# Refining a nanobody against CutA, edit by edit

The starting design is a 118-residue nanobody (VHH) that sits against the divalent-cation tolerance protein CutA from Thermomonosporaceae, using all three CDR loops and some framework. Every structure and every change in binding described here comes from computation, and none has been confirmed by measurement.

Target sequence, possibly one domain of the protein: MTDHVQVSTAAPTREAAVELLNSAVKARLAAGGQVTGPAVTAFWHLGEFGNGEEWAVTLKTTKDRYPELEAHLIEAHPWDNPEVSFTPLGGSAAYLDWVTRATS

Starting nanobody: QVQLVESGGGLVQAGGSLRLSCAASRSTFPLYFMGWYRQAPGKQRELVADIWIGGTTNYADSVKGRFTIARDNAKNTAYLQMNSLKPEDTAVYYCNAIRDPYSDKPLWGQGTQVTVSS

Numbering runs sequentially along each chain and follows no antibody scheme. CDR1 reaches from target Pro12 and Ala16 across to Thr41 and Phe43. CDR2 lies along the target strands bearing Phe43, His45 and Gly50 to Glu53, while CDR3 meets the target loop from Pro78 to Asn81. Each step edits the current lead, the best design so far, and is compared with it.

## Step 1: P106Q

Pro106, in the binder's CDR3, only grazes target His45. Computed scoring of P106Q against the target places it above the starting design, so it becomes the current lead.

Gln106 merely brushes target Leu46. Elsewhere, binder Tyr32 gains a hydrogen bond to target Glu54 and binder Lys105 packs against target Asp80, while binder Asn96 loses its bond to target His45. Removing proline's backbone constraint may let the loop settle differently, which would make the benefit indirect.

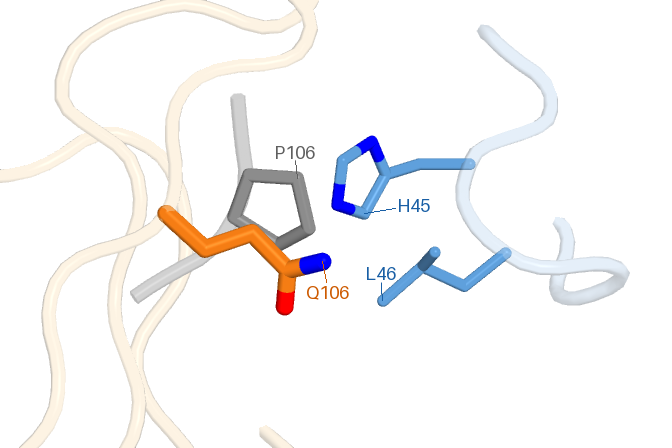
P106Q is shown near target His45 and Leu46, with the old side chain gray, the new one orange and target residues blue. Each close-up shows one of several predicted models, with close polar atoms joined by dashes; some don't hold up in repeat predictions, and the text doesn't count them.

## Step 2: W52M

Trp52, in CDR2, lies across target Phe43, His45, Gly50 and Asn51. The predicted outcome of W52M for engagement of the target is essentially no change, and the lead stays as it is.

Met52 keeps only a faint contact with target Asn51, so the contacts do not readily explain the tie. A close approach between binder Asp50 and target Glu48, both negative, also disappears, which may offset some lost packing.

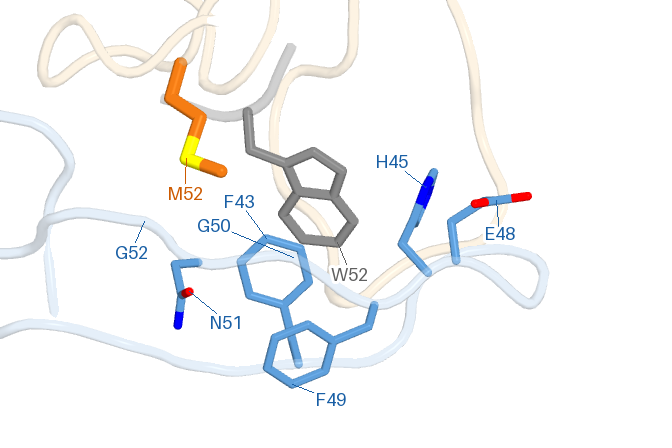
W52M is shown with target Phe43, His45 and Glu48 through Gly52.

## Step 3: P30R

Pro30, in CDR1, rests against target Thr13. Carrying P30R, the binder forms a modelled interaction that is far weaker than that of the current lead, and the edit is dropped.

Arg30 hardly reaches target Pro12 and Thr13. Proline's compact ring probably supplies both a close fit and a constraint on CDR1 that a long, flexible side chain cannot.

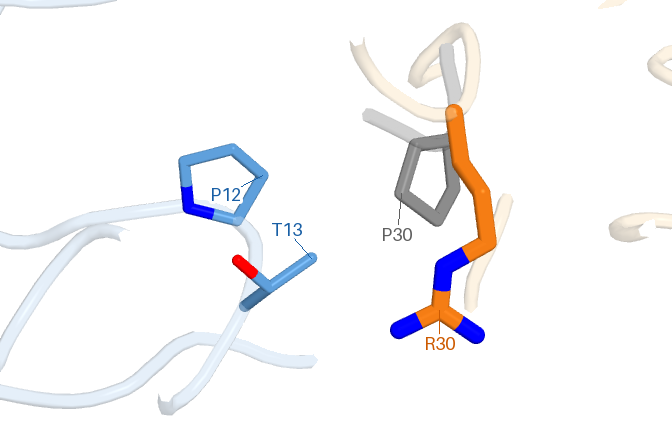
P30R is shown beside target Pro12 and Thr13.

## Step 4: Y32V

Tyr32, in CDR1, hydrogen-bonds to target Thr41 and Glu54 and packs against Phe43, Gly52, Glu54 and Trp79. Per the model, binding after Y32V moves downward relative to the current lead, so tyrosine stays.

Val32 retains only the contact with target Phe43. It appears too short to span this patch, and it has no hydroxyl for hydrogen bonding.

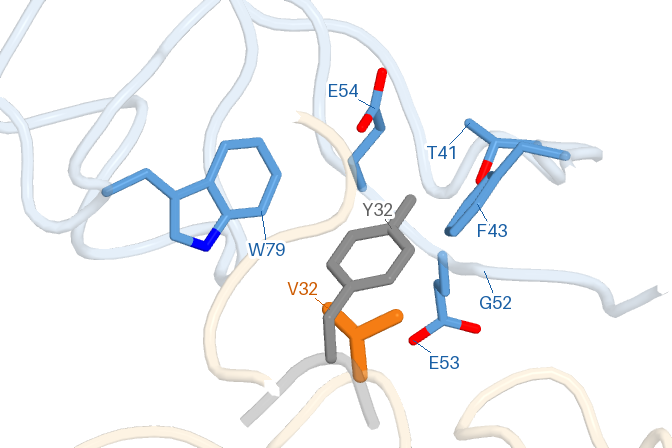
Y32V is shown among target Thr41, Phe43, Gly52, Glu53, Glu54 and Trp79.

## Step 5: P30D

This edit puts an acid in place of CDR1's Pro30, which leans on target Thr13. As a variant of the current lead, P30D is predicted to be a much weaker binder, and it is set aside.

Asp30 makes no lasting contact with the target. Since both charges fare badly here, the likelier cause is the loss of proline's shape and rigidity.

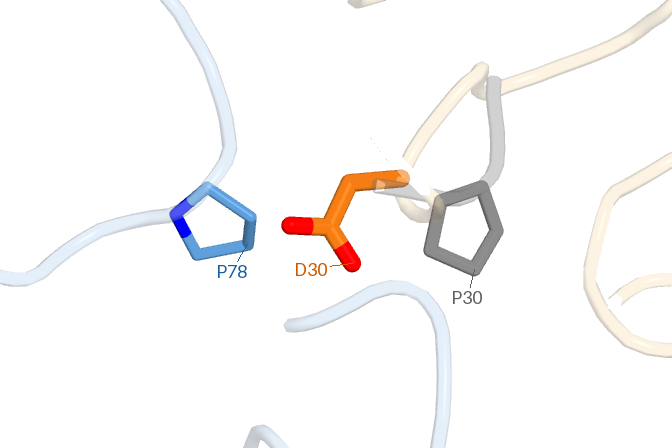
P30D is shown with target Pro78, the old binder being laid onto the new pose.

## Step 6: Y102W

Tyr102, in CDR3, packs against target Phe43, Trp79 and Asn81. It also hydrogen-bonds to target Glu54 and, through its own backbone, to Asn81. Computed scoring places Y102W below the current lead, which is kept.

Trp102 preserves the packing and the backbone bond but loses the bond to target Glu54. This suggests that tyrosine's hydroxyl adds something that a larger ring does not replace.

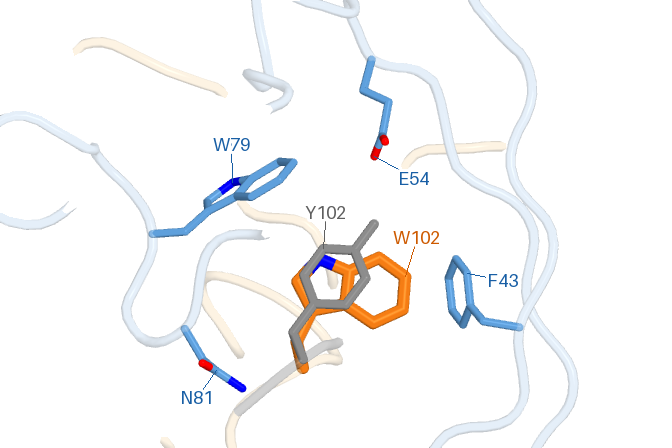
Y102W is shown with target Phe43, Glu54, Trp79 and Asn81.

## Step 7: Y32N

Asparagine replaces CDR1's Tyr32, which bonds to target Thr41 and Glu54 and lies against Phe43, Gly52 and Trp79. The predicted outcome of Y32N is a loss of engagement, and the edit is not carried forward.

Asn32 touches target Gly52 and bonds to the backbone of Glu53, but gives up the aromatic neighbors and both original hydrogen bonds. Taken with valine, this implies that the site favors a large ring and a polar tip together.

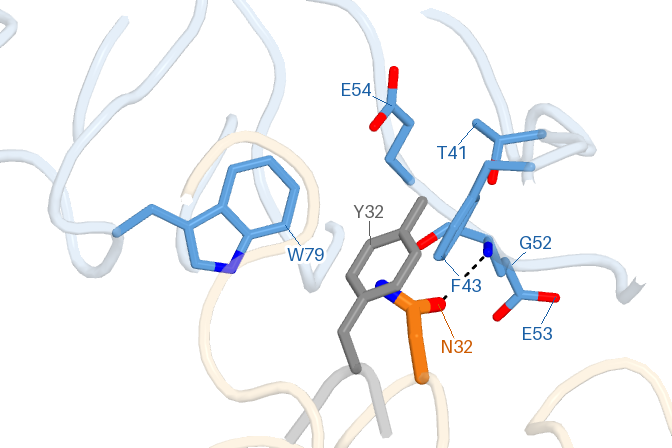
Y32N is shown among target Thr41, Phe43, Gly52, Glu53, Glu54 and Trp79.

## Step 8: F29Y

Phe29, in CDR1, sits against target Pro12, Ala16 and Pro78. Carrying F29Y, the binder is expected to interact more strongly than the current lead does, and this design takes over.

Tyr29 packs against target Thr13, Ala16 and Pro78 and hydrogen-bonds to Glu19 on the target's helix. The added hydroxyl probably helps by reaching an acceptor while the ring stays packed. Nearby, binder Tyr32 trades its bond to target Glu54 for one to the backbone of Glu53.

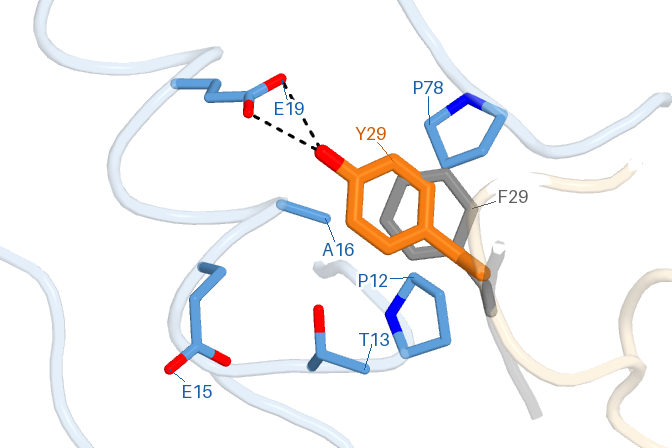
F29Y is shown with target Pro12, Thr13, Glu15, Ala16, Glu19 and Pro78.

## Step 9: T56A

Thr56, in CDR2, hydrogen-bonds to the backbone of target Asn51. Per the model, binding after T56A moves neither clearly up nor down, so the current lead remains.

Ala56 cannot make that bond and only skims target Asn51. The bond seems to be worth little, perhaps because water can satisfy the same groups.

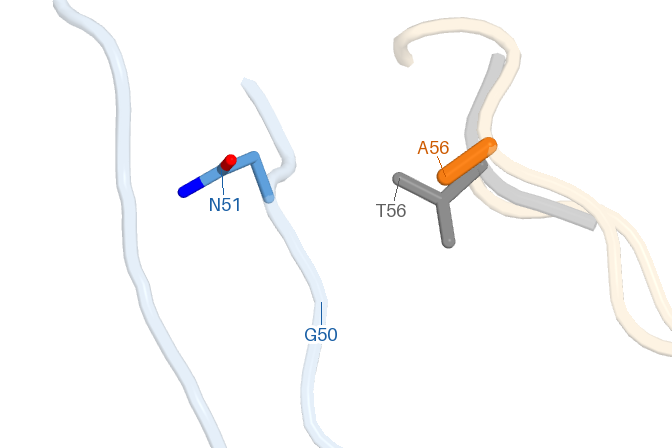
T56A is shown next to target Gly50 and Asn51.

## Step 10: D100V

Asp100, in CDR3, packs against target Trp79 and hydrogen-bonds to the backbone of Asp80 and Asn81, while lying close to the like charge of Asp80. As a variant of the current lead, D100V is a far weaker binder in the prediction and is discarded.

The model cannot place this variant with confidence, so there are no new contacts to interpret. Valine cannot accept aspartate's hydrogen bonds, which plausibly matter more than the nearby repulsion.

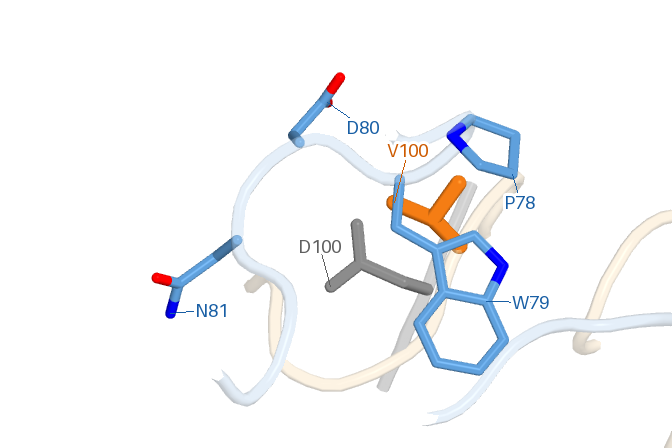
D100V is shown with target Pro78, Trp79, Asp80 and Asn81.

## Step 11: F33I

Phe33, in CDR1, lies against target His45. Computed scoring of F33I places it beneath the current lead, and phenylalanine is retained.

Ile33 still touches target His45, but binder Tyr102 loses its packing on target Phe43, and a few contacts appear elsewhere. A flat ring may fit the histidine better than a branched chain, though the contacts do not settle this.

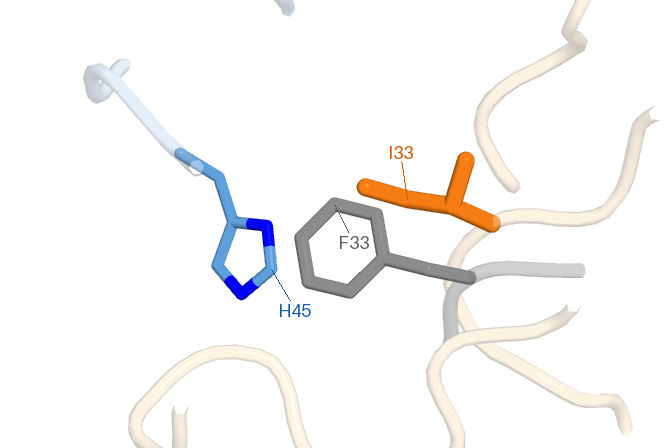
F33I is shown against target His45.

## Step 12: D100W

Tryptophan replaces CDR3's Asp100, which touches target Trp79 and bonds to the backbone of Asp80 and Asn81. The predicted outcome of D100W for engagement is a large loss, leaving the lead unchanged.

Again no reliable binding arrangement emerges. With small and large hydrophobic residues both faring poorly, aspartate's bonds to the target backbone look like the missing feature.

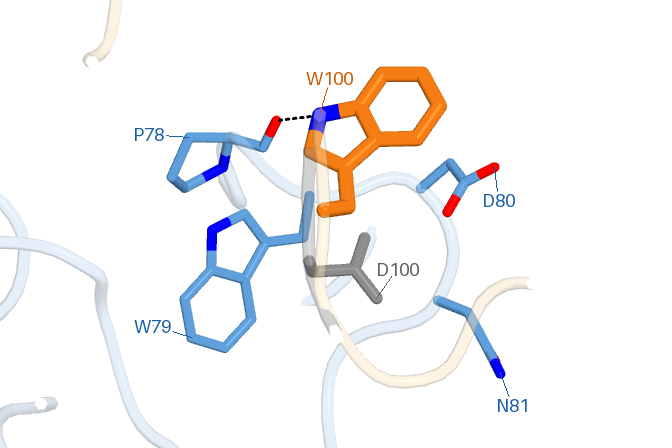
D100W is shown with target Pro78, Trp79, Asp80 and Asn81.

## Step 13: I53R

Ile53, in CDR2, rests on target Pro12. Carrying I53R, the binder forms a computed interaction much weaker than the current lead's, so isoleucine stays.

Arg53 makes a salt bridge with target Glu53 and a hydrogen bond to the backbone of Pro12. However, binder Tyr29 shifts away from target Thr13, Ala16 and Glu19, toward Pro12 and Trp79. The new charge pair apparently fails to pay for disturbing that neighbor.

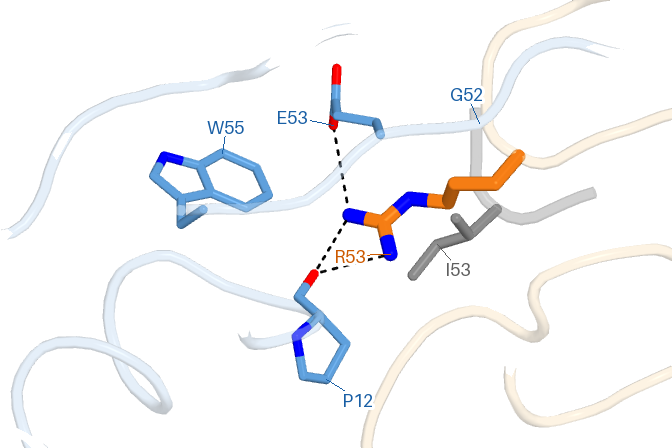
I53R is shown with target Pro12, Gly52, Glu53 and Trp55.

## Step 14: G54N

Gly54, in CDR2, makes only glancing contact with target Asn51, Gly52 and Glu53. Per the model, binding after G54N moves upward, and this variant becomes the current lead.

Asn54 hydrogen-bonds to the backbone of target Asn51 and packs against Gly52 and Glu53. Binder Leu47 and Asp50 also gain contact with target Leu46. Asparagine tolerates many of the turn shapes that glycine adopts, so it likely fills the gap without straining the loop.

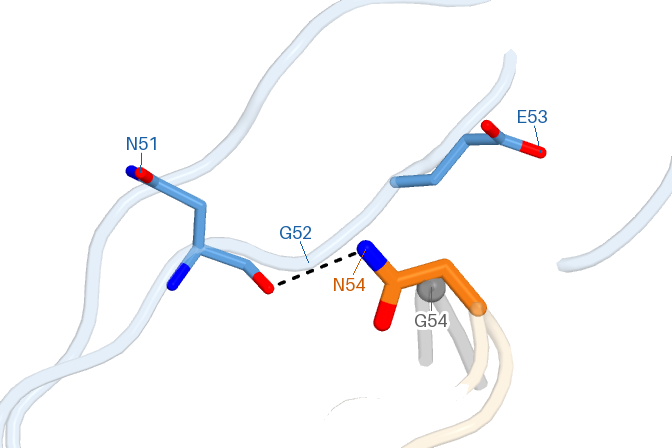
G54N is shown along target Asn51, Gly52 and Glu53.

## Step 15: F33V

Valine replaces CDR1's Phe33, whose ring meets target His45. As a variant of the current lead, F33V is predicted to bind far more weakly and is not kept.

Val33 has no persistent contact with the target. Isoleucine still reached target His45 and cost less, albeit in an earlier lead, so side-chain reach probably matters here.

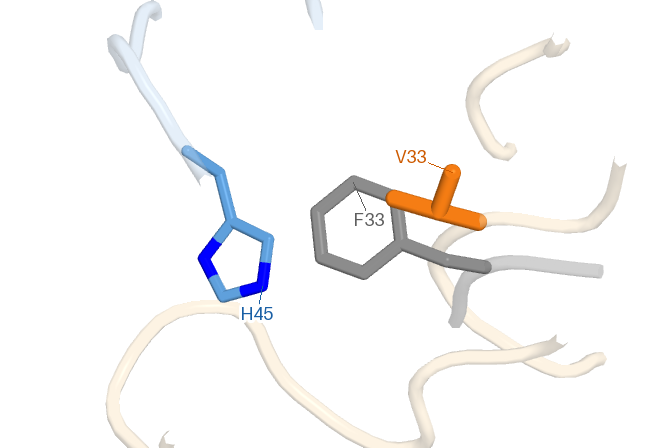
F33V is shown near target His45.

## Step 16: W52S

In the current lead, CDR2's Trp52 covers target Phe43, His45, Gly50, Asn51 and Gly52. Computed scoring of W52S places it far below that lead, so tryptophan stays.

Ser52 just grazes target Asn51, and binder Leu47 and Asp50 lose contact with target Leu46. Methionine was tolerated despite similarly sparse contact, so the position may need nonpolar bulk more than the ring itself. The two edits were made in different leads, which limits that inference.

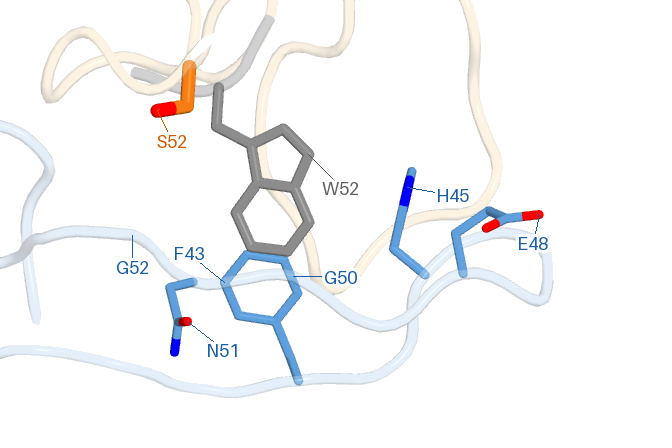
W52S is shown with target Phe43, His45, Glu48, Gly50, Asn51 and Gly52.

## The resulting design

The best design overall carries P106Q, F29Y and G54N. It is predicted to bind far better than the start, and its interface is modelled with confidence.

Final nanobody: QVQLVESGGGLVQAGGSLRLSCAASRSTYPLYFMGWYRQAPGKQRELVADIWINGTTNYADSVKGRFTIARDNAKNTAYLQMNSLKPEDTAVYYCNAIRDPYSDKQLWGQGTQVTVSS

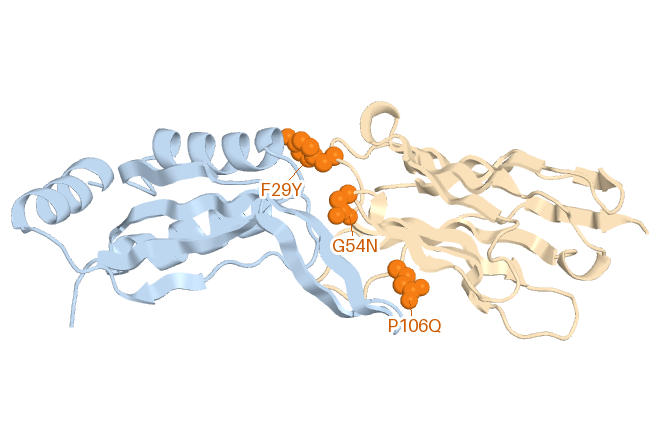
The final complex shows the target in pale blue, the binder in pale orange and the side chains that differ from the start as orange spheres.

## What this target wants from a binder

The predictions favor aromatic side chains that pack and hydrogen-bond at once. Binder Tyr29 lies along the target's helix and reaches Glu19, while binder Tyr32 and Tyr102 meet target Phe43 and Trp79 and bond to Thr41 and Glu54, respectively. Target His45 is best served by phenylalanine at binder position 33 and a bulky residue at 52, where methionine can match tryptophan.

They also favor short polar side chains that bond to the target's backbone: binder Asp100 at target Asp80 and Asn81, and binder Asn54 at target Asn51. Binder Pro30 and Ile53 are worth keeping beside target Thr13 and Pro12. Glutamine is preferred to proline at binder position 106, probably indirectly, and position 56 tolerates alanine.

In the binder, the predictions argue against charges at position 30, smaller side chains at 32 and 33, serine at 52, hydrophobic replacements at 100 and tryptophan at 102. They also warn against arginine at 53, whose salt bridge comes with a displaced Tyr29.